# Case Study: An Antibody Fv on a Receiver Domain

The target is a response regulator receiver protein from Roseiflexus, of a family switched by phosphorylation of an aspartate. The binder is an antibody Fv. What follows reports modelled structures and predicted changes in binding; nothing here has been measured.

Target sequence: MTPHILIVEDSRTQALRFQLELQRCGARVDIARDGIQGWECARALRPTAIVLDIDLPGIDGYTLCQRLKQEPATSAVPIIMLTHREDARSAQTGLEAGADDYIPKDEFAEQNLIESLRALGVLTQT

Starting binder, heavy then light chain: VH: QVQLQQSGAELVRPGTSVKISCKASGYNFKEAFMGWVKQRPGHGLEWIGDIFPGVDETNYNEKFKGKATLTADTSSSTAYMQLSSLTSEDSAVYFCATELDRFTYWGQGTTLTVSS VL: DIQMTQSSSSFSVSLGDRTTITCKASEDISKHLAWFQQKPGNAPRLLISGYNTLATGVPSRFSGSGSGKDYTLSITSLQTEDVATYYCQQRSSFPFTFGGGTKLEIK

The two are predicted to dock like this:
């Protein structure tokens, strides 16, 4: 089964960088550029996993994560959050929203995302 | 620190072509969009298009298809814009600009004057 | 193409006053809006992305608001260095169009 990953990210550069790396791992990738599109796409597509930027125009990423985890159609979908900063407040808010992992948007973000998706069973090991 | 250094001013004749360069430093050139913007007095700012150098993906404003050609040389971290079949309407200041996550960095601008 | 309209081409404002600059899109741009400042002889400078996110190094007297088709840049306690032309840009769909600009002047 080909993994299907939804990236919710307003930066075209960041979205394309993640898309290219995930496609090299054999995933199908769709991109939503704001929280409203992310919500609609997640429900319509039922992806294998969601990669979600915290800072989105409109609905913030924490609120979107919480809604997706409360919605029966998407509640079982793993959600990995992308963050500019790693701090206790961000981690606490994400835990309360139900995120499955957090990845800082640093020079290692793509590799760390791949490793997290492997650990969650979304991508094949190796 | 991100820096975009554009080539110098150009004075050219109608009907010719020109190639403007934008040399980037301070970030991973091949993994960010590089955009181009035209500024002409009385016409404001116009987005021309952009390029993602790592995979040579280009996007153009339809208005500039056939006028502008965007390329990049990843070995020299330099983006290029060629403008063809020049007319006086192409006289403007041209900027390169890159988007790194939520921020845009701009070159200093290249003034093009098309004079008969 | 999405047209971006800045209805005022120029404003004259007193130092220390508050002013607002408006930008209207021809269709809903879902808050995919940026604001730029440009001083004569210089490249534009990003002030705000994602309609309300202040860029690094931009003074807190700048703020953005809006939704749908209607967006506003606010400047409180106007300073002399704020004399510039201000542009909005939609980034919802290609081509990423700009407004016509609003020149801010001191009385």

H: and L: mark the binder's chains, and residues without a prefix belong to the target. Numbers run sequentially along each chain, not by an antibody scheme.

## The site

The binder faces two kinds of surface. One is a helical stretch, R12, T13, L16, R17 and L20, where arginines flank greasy leucines. The other is a pocket of acids, E9, D10, D53 and D55, with K105 and H84 beside it. The loop residues R33 and D34 lie at the light chain's edge.

In the starting model, CDR-H1 and CDR-H2 cover the helix, CDR-H3 enters the acidic pocket, and the light chain reaches R12, R33 and D34.

## Trial 1: H:E31D, H:F33Q and H:D50E

Versus the current lead, which is the starting design, the triple change H:E31D, H:F33Q and H:D50E is predicted to bind far worse. The lead stays as it was.

In CDR-H1, H:E31 forms a salt bridge with R17, and H:F33 rests against R12, T13 and L16 while its backbone hydrogen-bonds to T13. In CDR-H2, H:D50 forms a salt bridge with R12. The variant's model settles on no reliable placement, so its new contacts cannot be read. Polar glutamine probably covers L16 less well than phenylalanine, but the three changes cannot be separated.

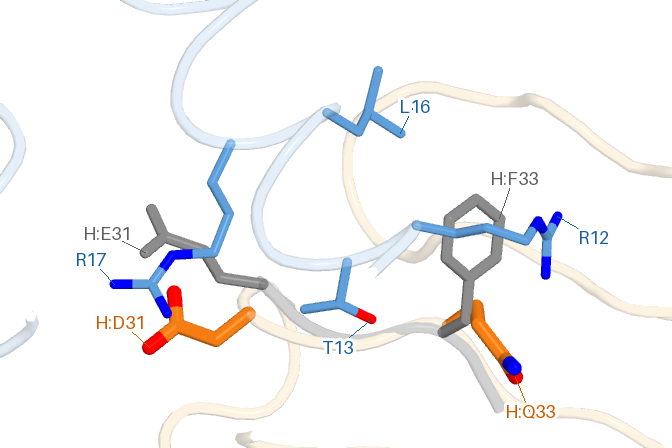
Close-up of H:E31D and H:F33Q, laid onto the earlier design's pose, with old side chains gray, new ones orange and target residues R12, T13, L16 and R17 blue. Only one of the repeated predictions is pictured each time, with dashes for its possible hydrogen bonds; the text counts only contacts that most of the models share.

## Trial 2: L:F94I

If the binder undergoes L:F94I, its complex with the target is predicted to form far less readily. The current lead is kept.

L:F94, in CDR-L3, lies against R12. Isoleucine keeps only a marginal touch there. Elsewhere, the H:F33 backbone loses its hydrogen bond to T13, and H:D101 loses its contact with Q14. A likely reason is that an aromatic ring suits arginine's flat, charged group better than an aliphatic side chain does.

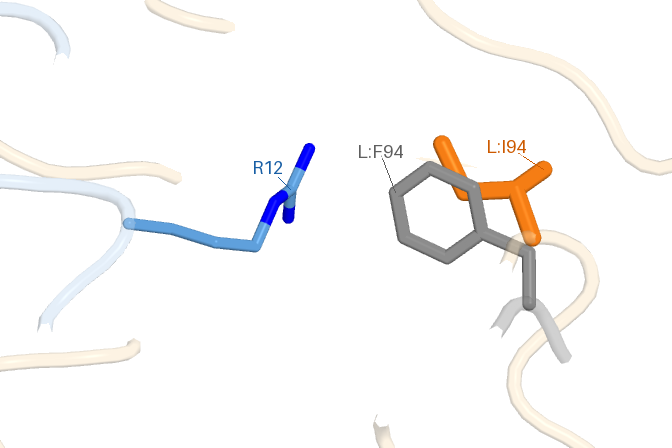
Close-up of L:F94I with target residue R12.

## Trial 3: L:H32N

The L:H32N variant is likely to bind the target less avidly than the current lead, which therefore remains.

In CDR-L1, L:H32 sits against R33 and hydrogen-bonds to D34. Asparagine holds no lasting contact with the target, and the whole modelled pose shifts. H:E31 trades its R17 salt bridge for a backbone hydrogen bond to R17 and contact with L20, while the H:F33 backbone lets go of T13. Asparagine is smaller and lacks the aromatic ring, which may be why this edge comes loose.

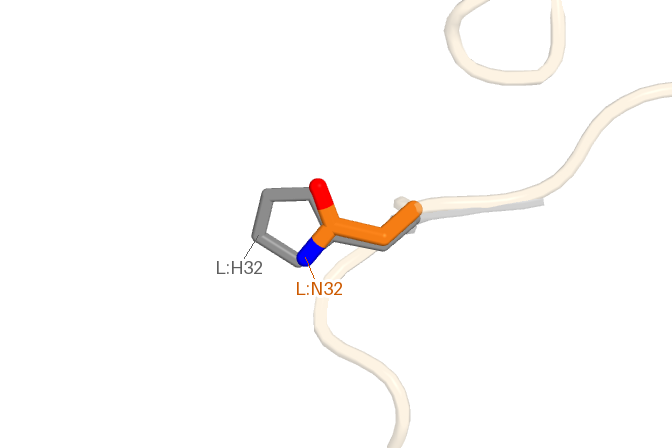
Close-up of L:H32N, with the old binder laid onto the new pose; no target residue is close enough to be drawn.

## Trial 4: H:D101A

Versus the current lead, H:D101A is predicted to bind far worse, and it is not carried forward.

H:D101, in CDR-H3, forms a salt bridge with K105, hydrogen-bonds to H84, touches Q14, and offers its backbone to S11. It pays for this by sitting near E9, a like charge. The alanine variant gives no dependable pose to inspect. Alanine has no charge with which to hold K105, and that loss plausibly outweighs any relief from E9.

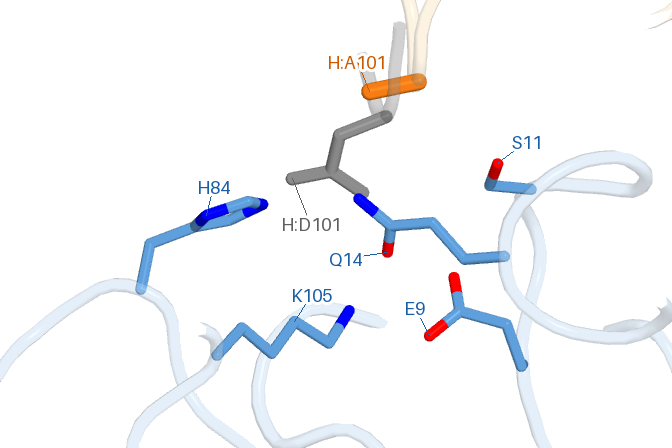
Close-up of H:D101A with target residues E9, S11, Q14, H84 and K105.

## Trial 5: L:R91Y

If the binder undergoes L:R91Y, its complex with the target is predicted to form more readily. This variant becomes the current lead.

L:R91, in CDR-L3, has a backbone hydrogen bond to R33 but places its positive charge near R12. Tyrosine gives up both and instead hydrogen-bonds to D10 and rests against it. Around it, H:E99 gains hydrogen bonds to S11 and T13, and H:R102 moves its salt bridges from D10 and D53 to D55. Removing a positive charge from beside R12 probably helps.

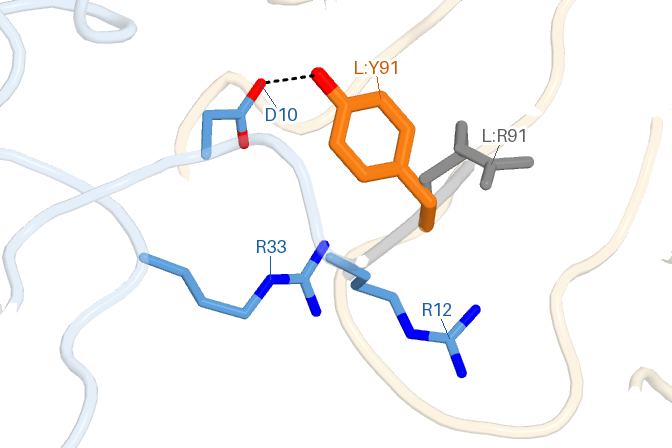
Close-up of L:R91Y with target residues D10, R12 and R33.

## Trial 6: H:D50Y, H:F52M and L:Y51F

The variant combining H:D50Y, H:F52M and L:Y51F is likely to bind the target far less avidly than the current lead, which stays in place.

In CDR-H2, H:D50 pairs with R12 and H:F52 covers L16 and L20. L:Y51, in CDR-L2, only grazes G58. No trustworthy pose emerges for the variant. Tyrosine cannot replace aspartate's charge opposite R12, which may contribute, but the trial does not isolate any one change.

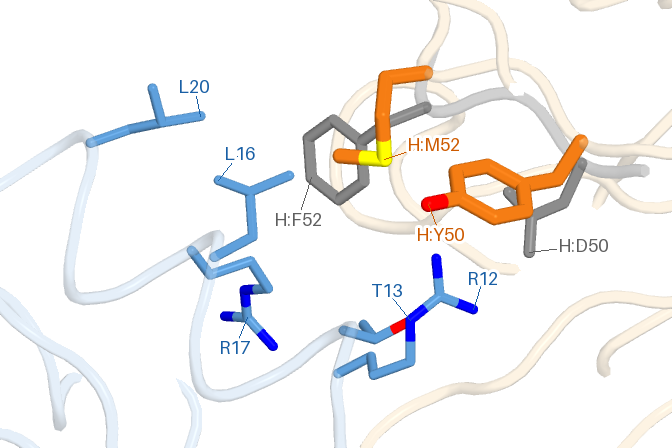
Close-up of H:F52M and H:D50Y, laid onto the earlier design's pose, with target residues R12, T13, L16, R17 and L20.

## Trial 7: H:R102K

Versus the current lead, H:R102K is predicted to bind better, and it takes over as the lead.

H:R102, in CDR-H3, forms a salt bridge with D55 and touches H84. Lysine forms salt bridges with E9 and D53 instead, hydrogen-bonds to the backbone of D55, and lies against D10, S11 and D55. It also comes near K105, an unfavorable like charge. Both side chains are positive, so charge alone does not explain the gain; lysine's slimmer end may fit better among the acids.

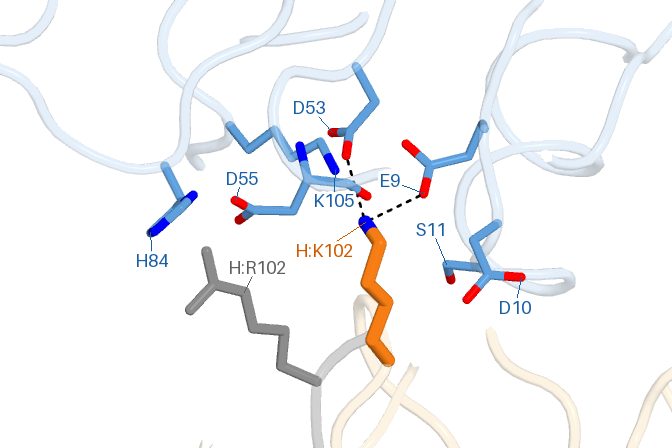
Close-up of H:R102K with target residues E9, D10, S11, D53, D55, H84 and K105.

## Trial 8: L:F96M

If the binder undergoes L:F96M, its complex with the target is predicted to form less readily. The current lead is unchanged.

L:F96, in CDR-L3, lies against R12, as L:F94 does. Methionine is left with only a slight touch, although L:H32 gains contact with P57. Losing the aromatic ring beside arginine is again the likely cost.

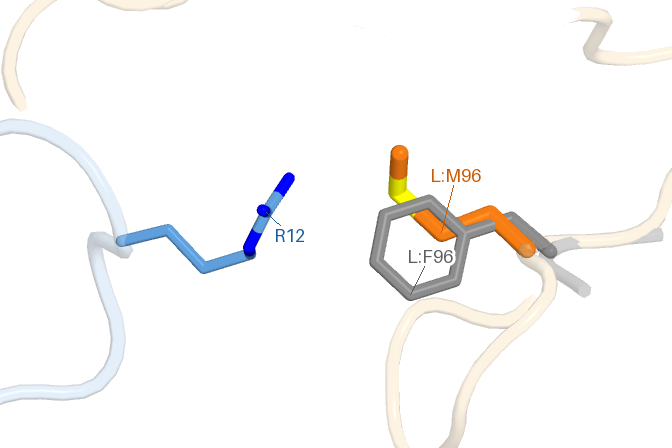
Close-up of L:F96M with target residue R12.

## Trial 9: H:E31L, H:F103N and L:S92D

The variant with H:E31L, H:F103N and L:S92D is likely to bind the target more avidly than the current lead, and it replaces it.

H:E31 pairs with R17 but sits near E110, a like charge. Leucine gives up the salt bridge and that repulsion, yet still lies against R17. H:F103, in CDR-H3, has no lasting target contact before or after the change, and L:S92, in CDR-L3, loses only a faint touch on R33. Relief from E110 may help, but the credit cannot be divided among the three.

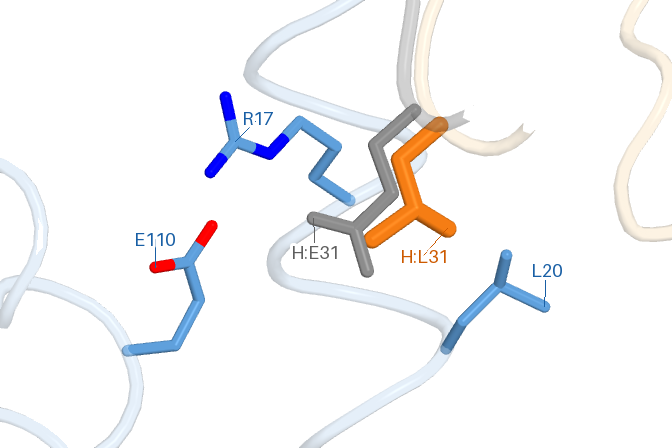
Close-up of H:E31L with target residues R17, L20 and E110.

## Trial 10: H:E99K

Versus the current lead, H:E99K is predicted to bind far worse, so the lead holds.

The H:E99 side chain, in CDR-H3, hydrogen-bonds to S11, T13 and the backbone of T13, while its own backbone also bonds to T13. With lysine, the model finds no pose worth reading. Reversing the charge at so closely engaged a position probably disrupts this network.

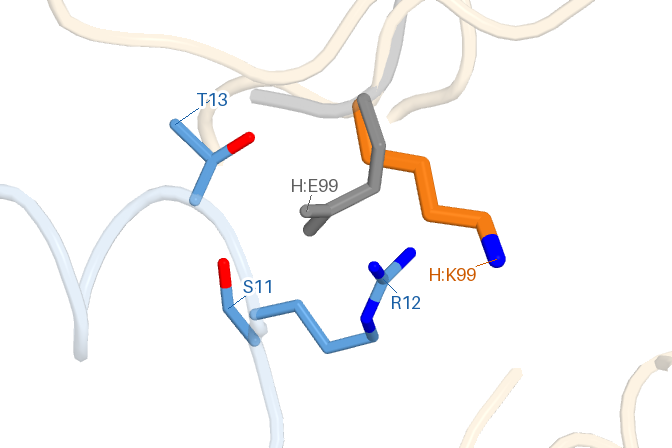
Close-up of H:E99K, laid onto the earlier design's pose, with target residues S11, R12 and T13.

## Trial 11: H:L31E, H:V55N and H:K102R

If the binder undergoes H:L31E, H:V55N and H:K102R together, its complex with the target is predicted to form less readily. The current lead remains.

H:E31 regains its salt bridge with R17, and with it the nearness to E110. In CDR-H2, H:V55 rests on L20, where asparagine makes only marginal contact. H:R102 keeps its contact with D55 but loses lysine's salt bridges to E9 and D53. Those lost charge pairs are a plausible cause, though the changes came together.

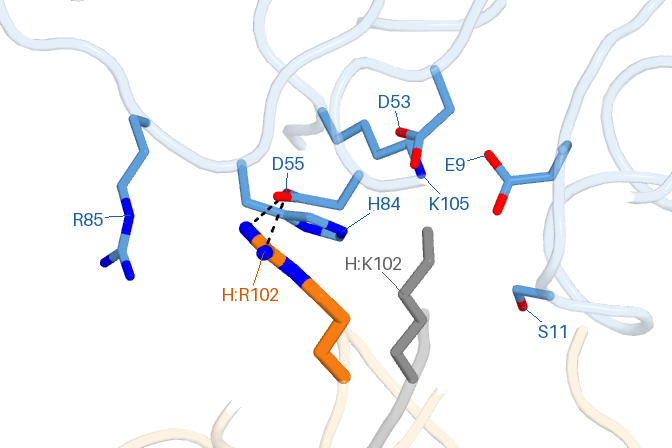
Close-up of H:K102R with target residues E9, S11, D53, D55, H84, R85 and K105.

## Trial 12: H:F33V, L:S30G and L:Y91P

The variant with H:F33V, L:S30G and L:Y91P is likely to bind the target far less avidly than the current lead, which is retained.

H:V33 still meets R12 and T13 and keeps its backbone hydrogen bond, but no longer reaches L16. L:P91 loses the contacts with D10 and makes a backbone hydrogen bond to R33. L:G30, in CDR-L1, keeps a faint touch on D34 but not on P57. H:L31 also comes away from R17. Valine's smaller size may explain the gap at L16, but the overall loss belongs to the set.

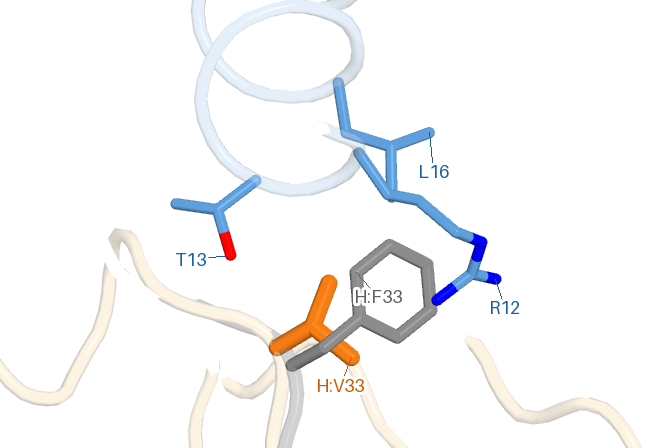
Close-up of H:F33V with target residues R12, T13 and L16.

## Trial 13: H:L31S, H:F52I and L:K31R

Versus the current lead, the combination of H:L31S, H:F52I and L:K31R is predicted to bind far worse, and the lead is kept.

H:L31 lies against R17, H:F52 covers L16 and L20, and L:K31, in CDR-L1, makes slight contact with P57 and G58. The variant's placement is too uncertain to show what replaces these contacts. Small, polar serine probably gives R17 less cover, but no single change can be blamed.

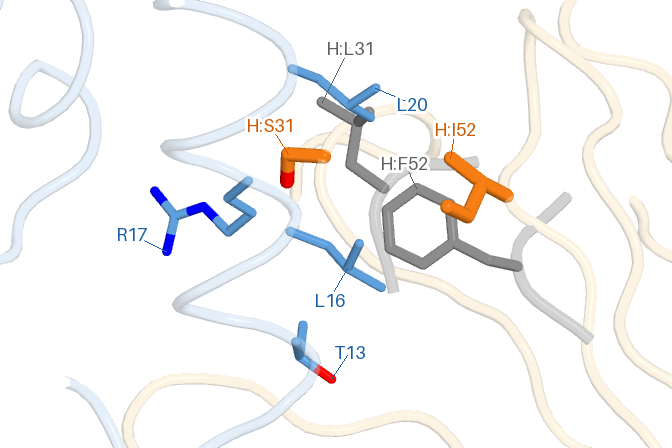
Close-up of H:F52I and H:L31S with target residues T13, L16, R17 and L20.

## Trial 14: H:L31F

If the binder undergoes H:L31F, its complex with the target is predicted to form about as readily. The current lead stays.

Phenylalanine keeps leucine's contact with R17, adds L20, and gains a backbone hydrogen bond to R17. H:K102 also touches D10. These extra contacts bring no predicted gain, and the model does not show why.

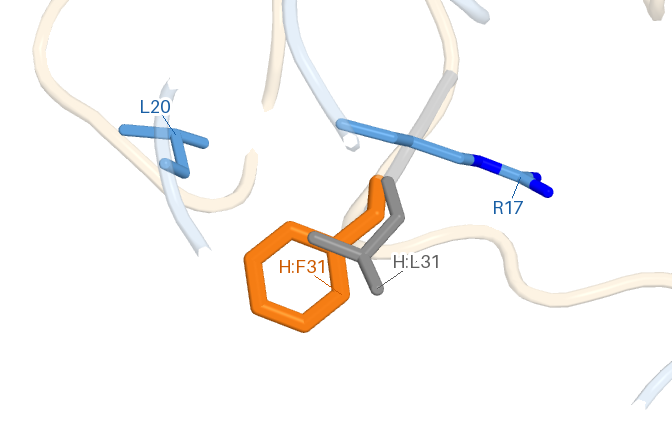
Close-up of H:L31F with target residues R17 and L20.

## The best design

The overall best is the variant from trial 9, which carries L:R91Y, H:R102K, H:E31L, H:F103N and L:S92D. It is predicted to bind far better than the starting design, and its modelled interface is confident.

Final binder, heavy then light chain: VH: QVQLQQSGAELVRPGTSVKISCKASGYNFKLAFMGWVKQRPGHGLEWIGDIFPGVDETNYNEKFKGKATLTADTSSSTAYMQLSSLTSEDSAVYFCATELDKNTYWGQGTTLTVSS VL: DIQMTQSSSSFSVSLGDRTTITCKASEDISKHLAWFQQKPGNAPRLLISGYNTLATGVPSRFSGSGSGKDYTLSITSLQTEDVATYYCQQYDSFPFTFGGGTKLEIK

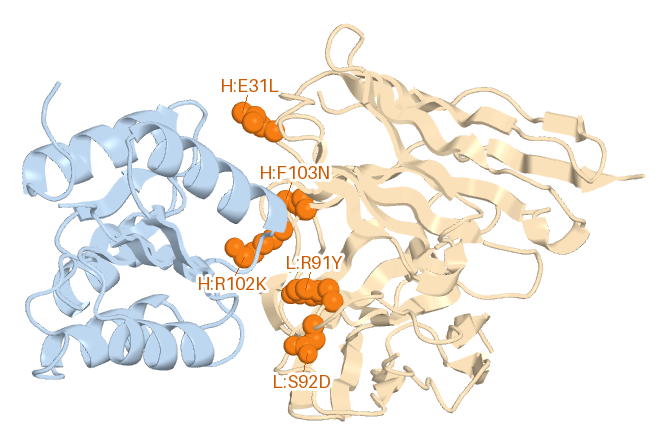
The whole final complex, with the target pale blue, the binder pale orange and the side chains that differ from the start shown as orange spheres.

## What this target wants from a binder

The predictions favor a binder that matches each surface in kind. In the acidic pocket, H:102 favors lysine over arginine: the single change helps, and the reversal appears in a set that loses. Beside it, H:D101 and H:E99 should keep their acids, since alanine at the first and lysine at the second are each predicted to be very costly.

Around R12, L:94 and L:96 want phenylalanine; isoleucine and methionine, each tried alone, lose ground. L:91 favors tyrosine, which meets D10, over arginine, which crowds R12. L:32 favors histidine over asparagine.

On the helix the evidence is less direct. Phenylalanine at H:33 and H:52, aspartate at H:50 and valine at H:55 look worth keeping, but their replacements were tried only in sets. H:31 accepts leucine or phenylalanine about equally; glutamate, aspartate and serine there appear only in losing sets, and leucine's advantage over glutamate is not isolated.

What to avoid, then, is positive charge beside R12, lost acids near K105, S11 and T13, and the loss of aromatic rings from R12.